# Designing a nanobody against an SMI1/KNR4 family protein

A glutamate sits on a strand amid aromatic and other nonpolar side chains in this target, an SMI1/KNR4 family protein from Actinomycetes. All structures and outcomes here are model predictions, untested by experiment.

Target sequence: MHVEGAGVSVTWAATAPESGRFPAVERRSDITELAHHFHELRSRGRGYLEVGLPESEFPLLTLGFQGDRAVLHLFDDAEGVYLLGGDGIASAGDVVDIPIMDDLAAFSGDFVLAVDRAWAVLHTFIRTGAPGELGEWRKS

Starting nanobody: QVQLQESGGGLVQPGGSLRLSCAASGSSFRIFRMGWYRQPPGKQREWVATIFLESLRYYADSVKGRFAISRDNAKNTVYLQMNDLKPEDTAVYYCNARTRSGDSWGQGTQVTVSS

The two are predicted to dock like this:
């Protein structure tokens, strides 16, 4: 039986679950290995991922999360950096600390999503190469 | 294959300033991420600052307000302006860049903050 997404290659780097540190070491694998890694980070409560497609530096997505809250960046070579608009899990007046690399960065609640929704966007990006259908990207 | 060359390290008194440079060569692609890590004596390498493309900047809490990262994309060069230096900033500073072939690292430049 063919599993959707099986055999699709991705390039990624992510927080190491055991240390909690971002080693800046890129891997190439199928999406199943990335998904396993994400679920391990999810169970530990925080993480940061950089995800792209093989043989291309752009587009590239990053997903940072702490607890149930996440932020997504889209990097497009020609157009710069975008944040995905939030899904309402956090209020516009909130300031939410989200992992970027080995430290926390502050984000407005306007850009905060539930972590499982952020993962669904990232999964769709890997499958299609086009994250734009899952929300409104705002230039940062 | 991207090559990174750091420069600008040295000995400086507390409260002084240094500017580190890192020139990248050998890439025909725009580099997604450039940044600085440091390794203090007897400690693990730690992140200092990152610049994504040409404007999105992030800093470790320990250096916010004292360090500023910037980038000249025409020269494929990233800079770290370090002000109000403290003895705890003493470390070997490493440049890092992410390209389609993965992450590349420089050999490091020593910064020593001592009276």
């Amino acid at each position: 039986m063919h599993v959707e997404g099986a055999g699709v290659s991705v390039t990624w780097a992510a927080t190491a679950p055991e240390s909690g540190r971002f080693p800046a070491v890129e891997r190439r694998s199928d999406i199943t290995e990335l998904a396993h890694h994400f679920h391990e980070l999810r169970s530990r409560g925080r993480g940061y991922l950089e995800v792209g497609l093989p043989e291309s530096e752009f587009p590239l997505l990053t997903l940072g999360f702490q607890g149930d809250r996440a932020v997504l960046h889209l990097f497009d070579d020609a157009e710069g950096v975008y944040l995905l608009g939030g899904d309402g899990i956090a209020s516009a007046g909130d300031v939410v600390d989200i992992p970027i690399m080995d430290d926390l960065a502050a984000f407005s609640g306007d850009f905060v999503l539930a972590v499982d929704r952020a993962w669904a966007v990232l999964h769709t990006f890997i499958r299609t190469g086009a994250p734009g259908e899952l929300g409104e990207w705002r230039k940062s | 294959q991207v090559q990174l060359q750091e420069s600008g390290g040295g000995l400086v008194q507390p409260g002084g300033s240094l500017r580190l440079s890192c020139a990248a060569s050998g890439s025909s692609f725009r580099i997604f991420r450039m940044g600085w890590y440091r390794q203090p004596p007897g400690k693990q390498r730690e992140w200092v600052a990152t610049i994504f493309l040409e404007s999105l900047r992030y800093y470790a809490d320990s250096v916010k307000g004292r360090f500023a990262i910037s980038r000249d994309n025409a020269k494929n060069t990233v800079y770290l302006q370090m002000n109000d230096l403290k003895p705890e900033d003493t470390a070997v500073y490493y440049c890092n860049a992410r390209t389609r072939s993965g992450d590349s690292w420089g050999q490091g430049t020593q910064v020593t903050v001592s009276s």

Numbering runs sequentially along each chain, without an antibody scheme. Replacements are always in the binder, and each trial is compared with the incumbent, the best design so far.

## Trial 1

Problem: How does F32L+R100K, in CDR1 and CDR3, compare with the start?

Solution: It ranks far lower, and the model cannot place it reliably. Binder F32 lies against target F58, L60 and F75, and binder R100 against target E57. Leucine may cover that nonpolar patch less well than a ring, but either replacement could be responsible.

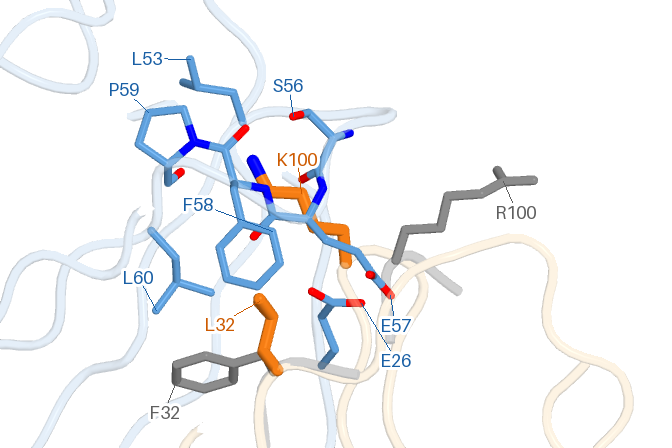
F32L+R100K overlaid on the incumbent's pose near target E57, F58 and L60, with old side chains gray, new ones orange and target residues blue. In every panel, a dashed line is a polar contact in that particular model; some don't hold up in repeat predictions, and the text doesn't count them.

## Trial 2

Problem: What follows from I31L+Y58F, in CDR1 and CDR2?

Solution: The variant is a poorer predicted binder, with an uncertain pose. Binder Y58 rests on target A105 and F107 and hydrogen-bonds to target H73, a bond phenylalanine cannot make. Binder I31 has no consistent contact, though its replacement could affect loop shape.

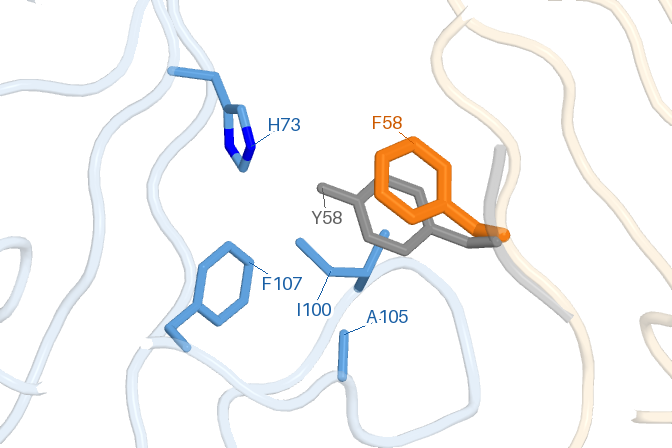
Y58F overlaid on the incumbent's pose near target H73, A105 and F107.

## Trial 3

Problem: How does G102Q+D103M in CDR3 fare?

Solution: By the model, it is much less likely to bind, and its placement is unreliable. Binder D103 touches target A24, while binder G102 has no regular partner. These sparse contacts hardly explain the drop; the loop may need glycine's flexibility.

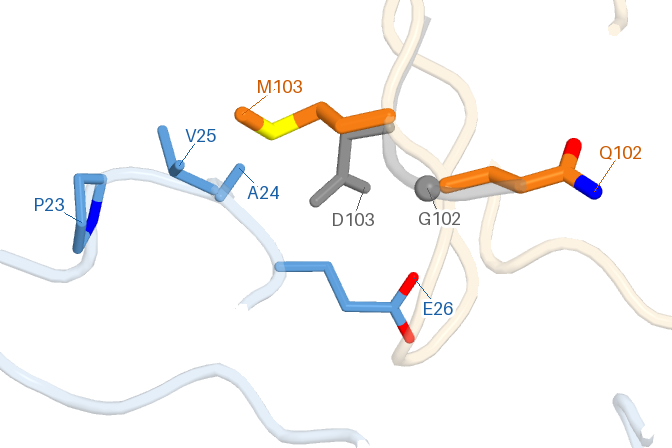
G102Q+D103M overlaid on the incumbent's pose near target A24 and E26.

## Trial 4

Problem: What does R33S+S101G, in CDR1 and CDR3, do?

Solution: It is predicted to bind far worse, without a dependable pose. Binder R33 forms a salt bridge with the strand glutamate, target E50, and leans on target M101. Serine lacks both the charge and the reach. Binder S101 has no consistent contact, making R33S the likelier cause.

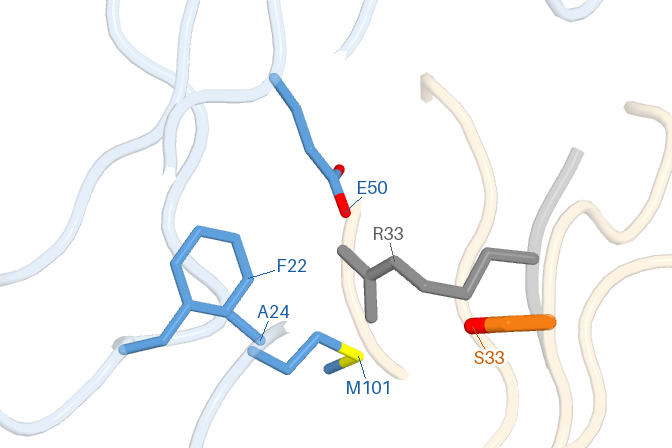
R33S near target E50 and M101.

## Trial 5

Problem: Where does R30K+F32L in CDR1 rank?

Solution: Far lower, with no trustworthy placement. Binder R30 and F32 both touch target F58, and the ring also reaches target L60 and F75. F32L is shared with trial 1, which casts suspicion on it without isolating it.

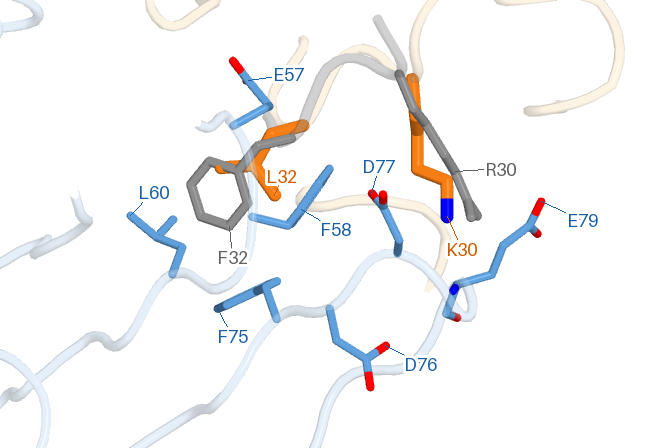
R30K+F32L near target F58, L60 and F75.

## Trial 6

Problem: What is the effect of R33E+T99N, in CDR1 and CDR3?

Solution: The result is a much poorer predicted binder, and its pose is unresolved. Glutamate at binder position 33 would face target E50 with like charge, plausibly turning attraction into repulsion. Binder T99 has no regular contact to lose.

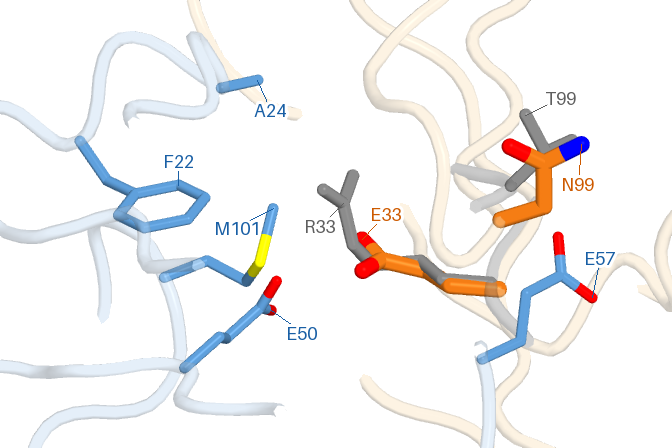
R33E+T99N overlaid on the incumbent's pose near target E50, E57 and M101.

## Trial 7

Problem: How does R30K+R33K in CDR1 compare?

Solution: It ranks far lower and cannot be placed with confidence. The binder's arginines meet target F58, E50 and M101. Lysine keeps their charge but lacks the flat guanidinium group, so shape and hydrogen-bond geometry may matter at one or both positions.

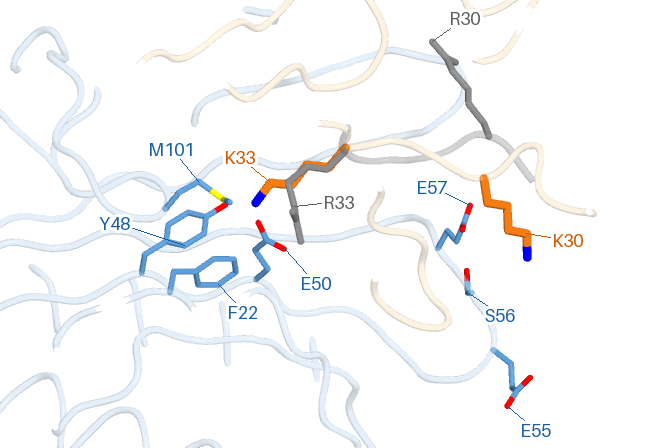
R30K+R33K overlaid on the incumbent's pose near target E50, E57 and M101.

## Trial 8

Problem: What happens with R33T+F52W, in CDR1 and CDR2?

Solution: The model finds binding much less likely and gives no reliable pose. Threonine cannot preserve the salt bridge to target E50, and tryptophan may crowd target F75, which binder F52 touches. Their effects cannot be separated.

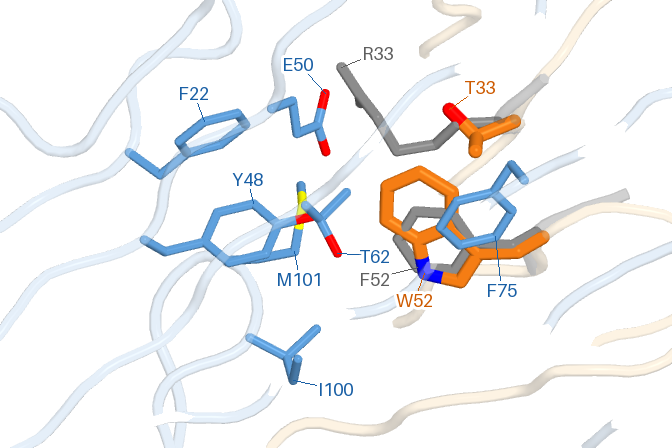
R33T+F52W overlaid on the incumbent's pose near target E50, F75 and M101.

## Trial 9

Problem: How does F29S+E54G, in CDR1 and CDR2, fare?

Solution: It ranks far higher and becomes the incumbent. Binder S29 gives up the phenylalanine's contact with target E57. Binder G54 grazes target E79 and V81, where the glutamate had no consistent partner. Removing a negative charge near this acidic loop may help, though neither replacement is tested alone.

Elsewhere, binder Y37 gains a hydrogen bond to the backbone of target F22, and binder Q44 one to target R21. Binder R33 settles against target E50 while leaving target M101, and binder L56 leaves target V81.

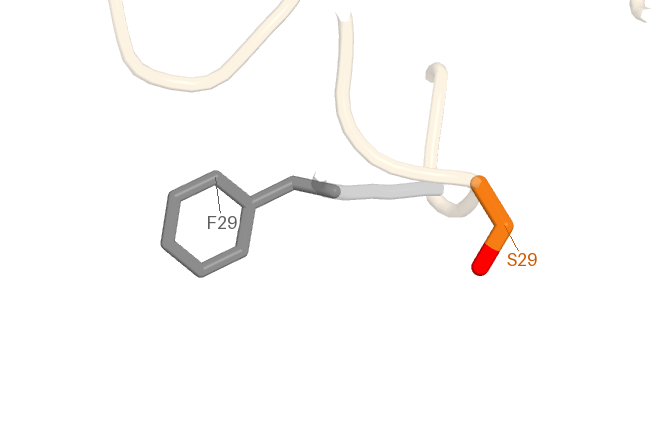
F29S with the old binder overlaid on the new pose and no target residue near enough to draw.

## Trial 10

Problem: What follows from T50N+L53W in CDR2?

Solution: It is predicted to bind far worse, with an uncertain pose. Binder T50 only brushes target M101, and binder L53 now lies against target F58. Asparagine may be too polar beside methionine, or tryptophan too bulky for the space.

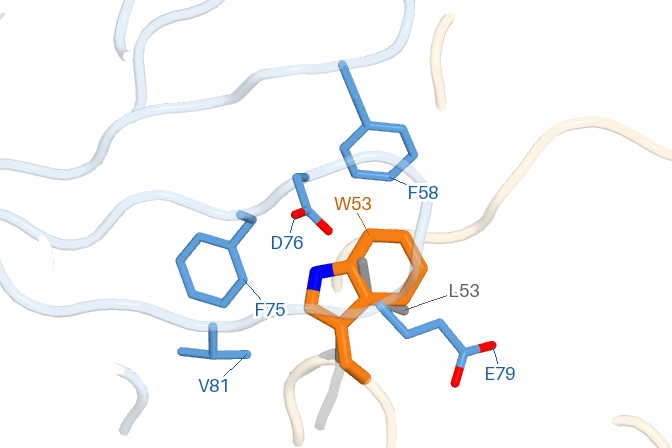
L53W overlaid on the incumbent's pose near target F58, F75 and E79.

## Trial 11

Problem: What does L53N+R100K, in CDR2 and CDR3, do?

Solution: This is a better predicted binder and the new incumbent. Binder N53 trades leucine's contact with target F58 for a hydrogen bond to the backbone of target D76 and contact with target E79. A small amide seems suited to this polar loop. Binder K100 stays against target E57 and adds backbone hydrogen bonds involving target R28 and E57.

Binder G54 also gains a backbone hydrogen bond with target E79, while binder Q44 loses its bond to target R21. Credit belongs to the pair. R100K's presence here points further toward F32L in trial 1, although the background differs.

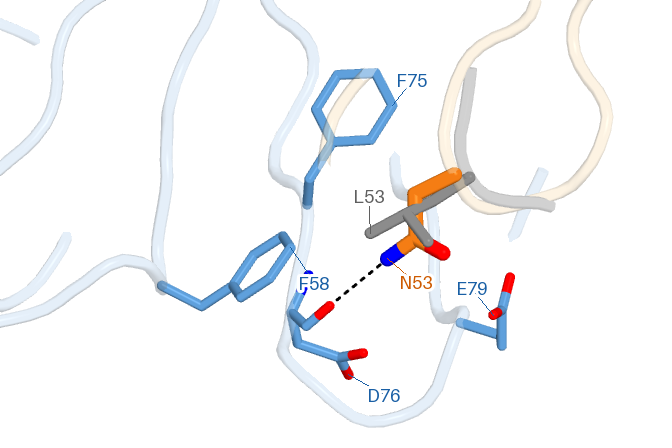
L53N near target F58, D76 and E79.

## Trial 12

Problem: Where does T50L+Y58D in CDR2 rank?

Solution: Far below the incumbent, and no dependable pose emerges. Binder T50 now touches target M101, and binder Y58 covers target I100 and A105. Aspartate would put a charge on that nonpolar surface, while leucine may crowd the methionine.

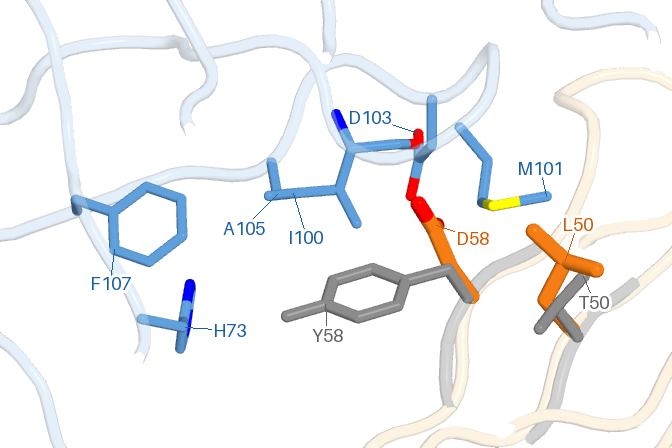
T50L+Y58D overlaid on the incumbent's pose near target I100, M101 and A105.

## Trial 13

Problem: How does R33F+S101K, in CDR1 and CDR3, compare?

Solution: It is much less likely to bind, by the model, which cannot settle on a placement. Binder R33 touches target F22 and M101 while pairing with target E50. Phenylalanine could suit the nonpolar neighbors but cannot balance the charge. Binder S101 only grazes target E26, so lysine's role is unclear.

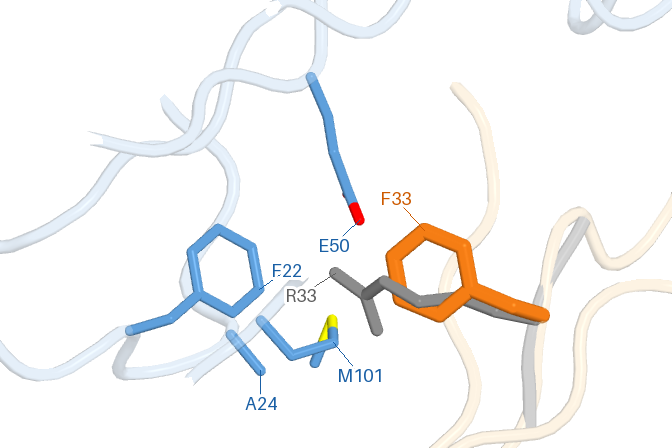
R33F overlaid on the incumbent's pose near target F22, E50 and M101.

## Trial 14

Problem: What is the effect of S101T+G102I in CDR3?

Solution: It ranks far lower. Both positions lose their faint contact with target E26. Binder R98 gains a hydrogen bond to the backbone of target A24, but binder F32 and R33 lose packing against target E50, and binder R33 leaves target F22. The β-branched side chains may reshape the loop and disturb its neighbors.

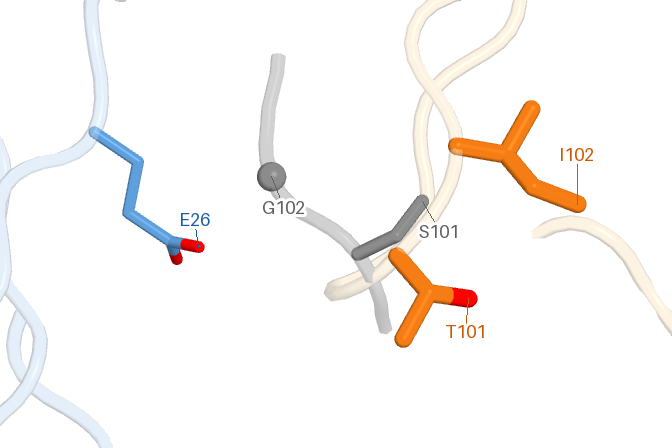
S101T+G102I near target E26.

## Trial 15

Problem: What happens with R30I+N53L, in CDR1 and CDR2?

Solution: It is predicted to bind worse. Both new side chains touch target F58, but neither can replace the hydrogen bonds from binder R30 and N53 to the backbones of target D77 and D76, respectively. Binder G54 also loses its bond with target E79. New framework contacts with target D103 and L104 apparently do not compensate.

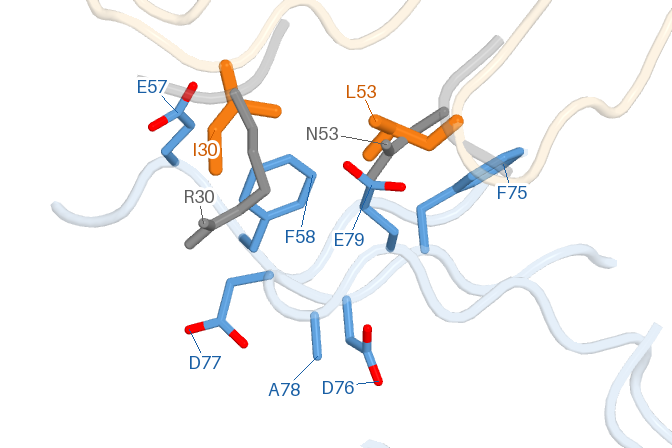
R30I+N53L near target F58, D76, D77 and E79.

## What this target wants

The best design comes from trial 11. It carries F29S+L53N+E54G+R100K, has a confidently modelled interface, and ranks far above the start.

Final nanobody: QVQLQESGGGLVQPGGSLRLSCAASGSSSRIFRMGWYRQPPGKQREWVATIFNGSLRYYADSVKGRFAISRDNAKNTVYLQMNDLKPEDTAVYYCNARTKSGDSWGQGTQVTVSS

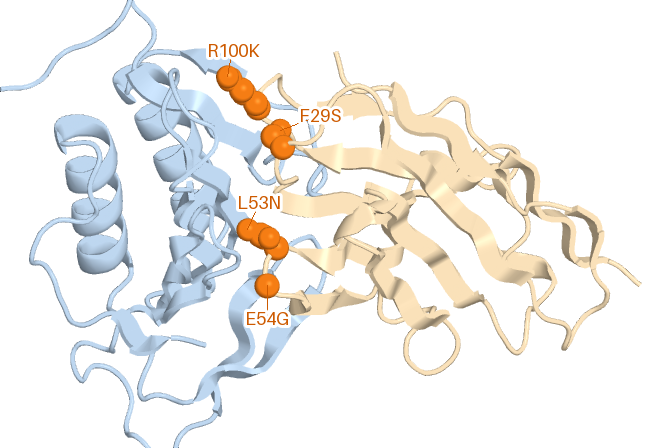
The final complex, with the target pale blue, the binder pale orange and side chains that differ from the start as orange spheres.

Because replacements come in pairs, preferences at single positions are inferences. The predictions favor arginine at binder position 33, paired with target E50; every variant replacing it ranks far lower. Binder R98, never varied, forms salt bridges with target E26 and E50.

Around these charges, the predictions favor aromatic rings: binder F32 against target F58, L60 and F75, binder F52 against target F75, I100 and M101, and binder Y58 against target I100 and A105. Target loop D76 to E79 appears to want hydrogen-bonding partners, supplied by binder R30, N53 and the backbone of G54. Serine at binder position 29 and lysine at 100 fit this arrangement.

The predictions argue against losing arginine at binder position 33, shrinking the ring at 32, placing an acid at 58, making 30 and 53 nonpolar together, or adding bulk at T50 or G102.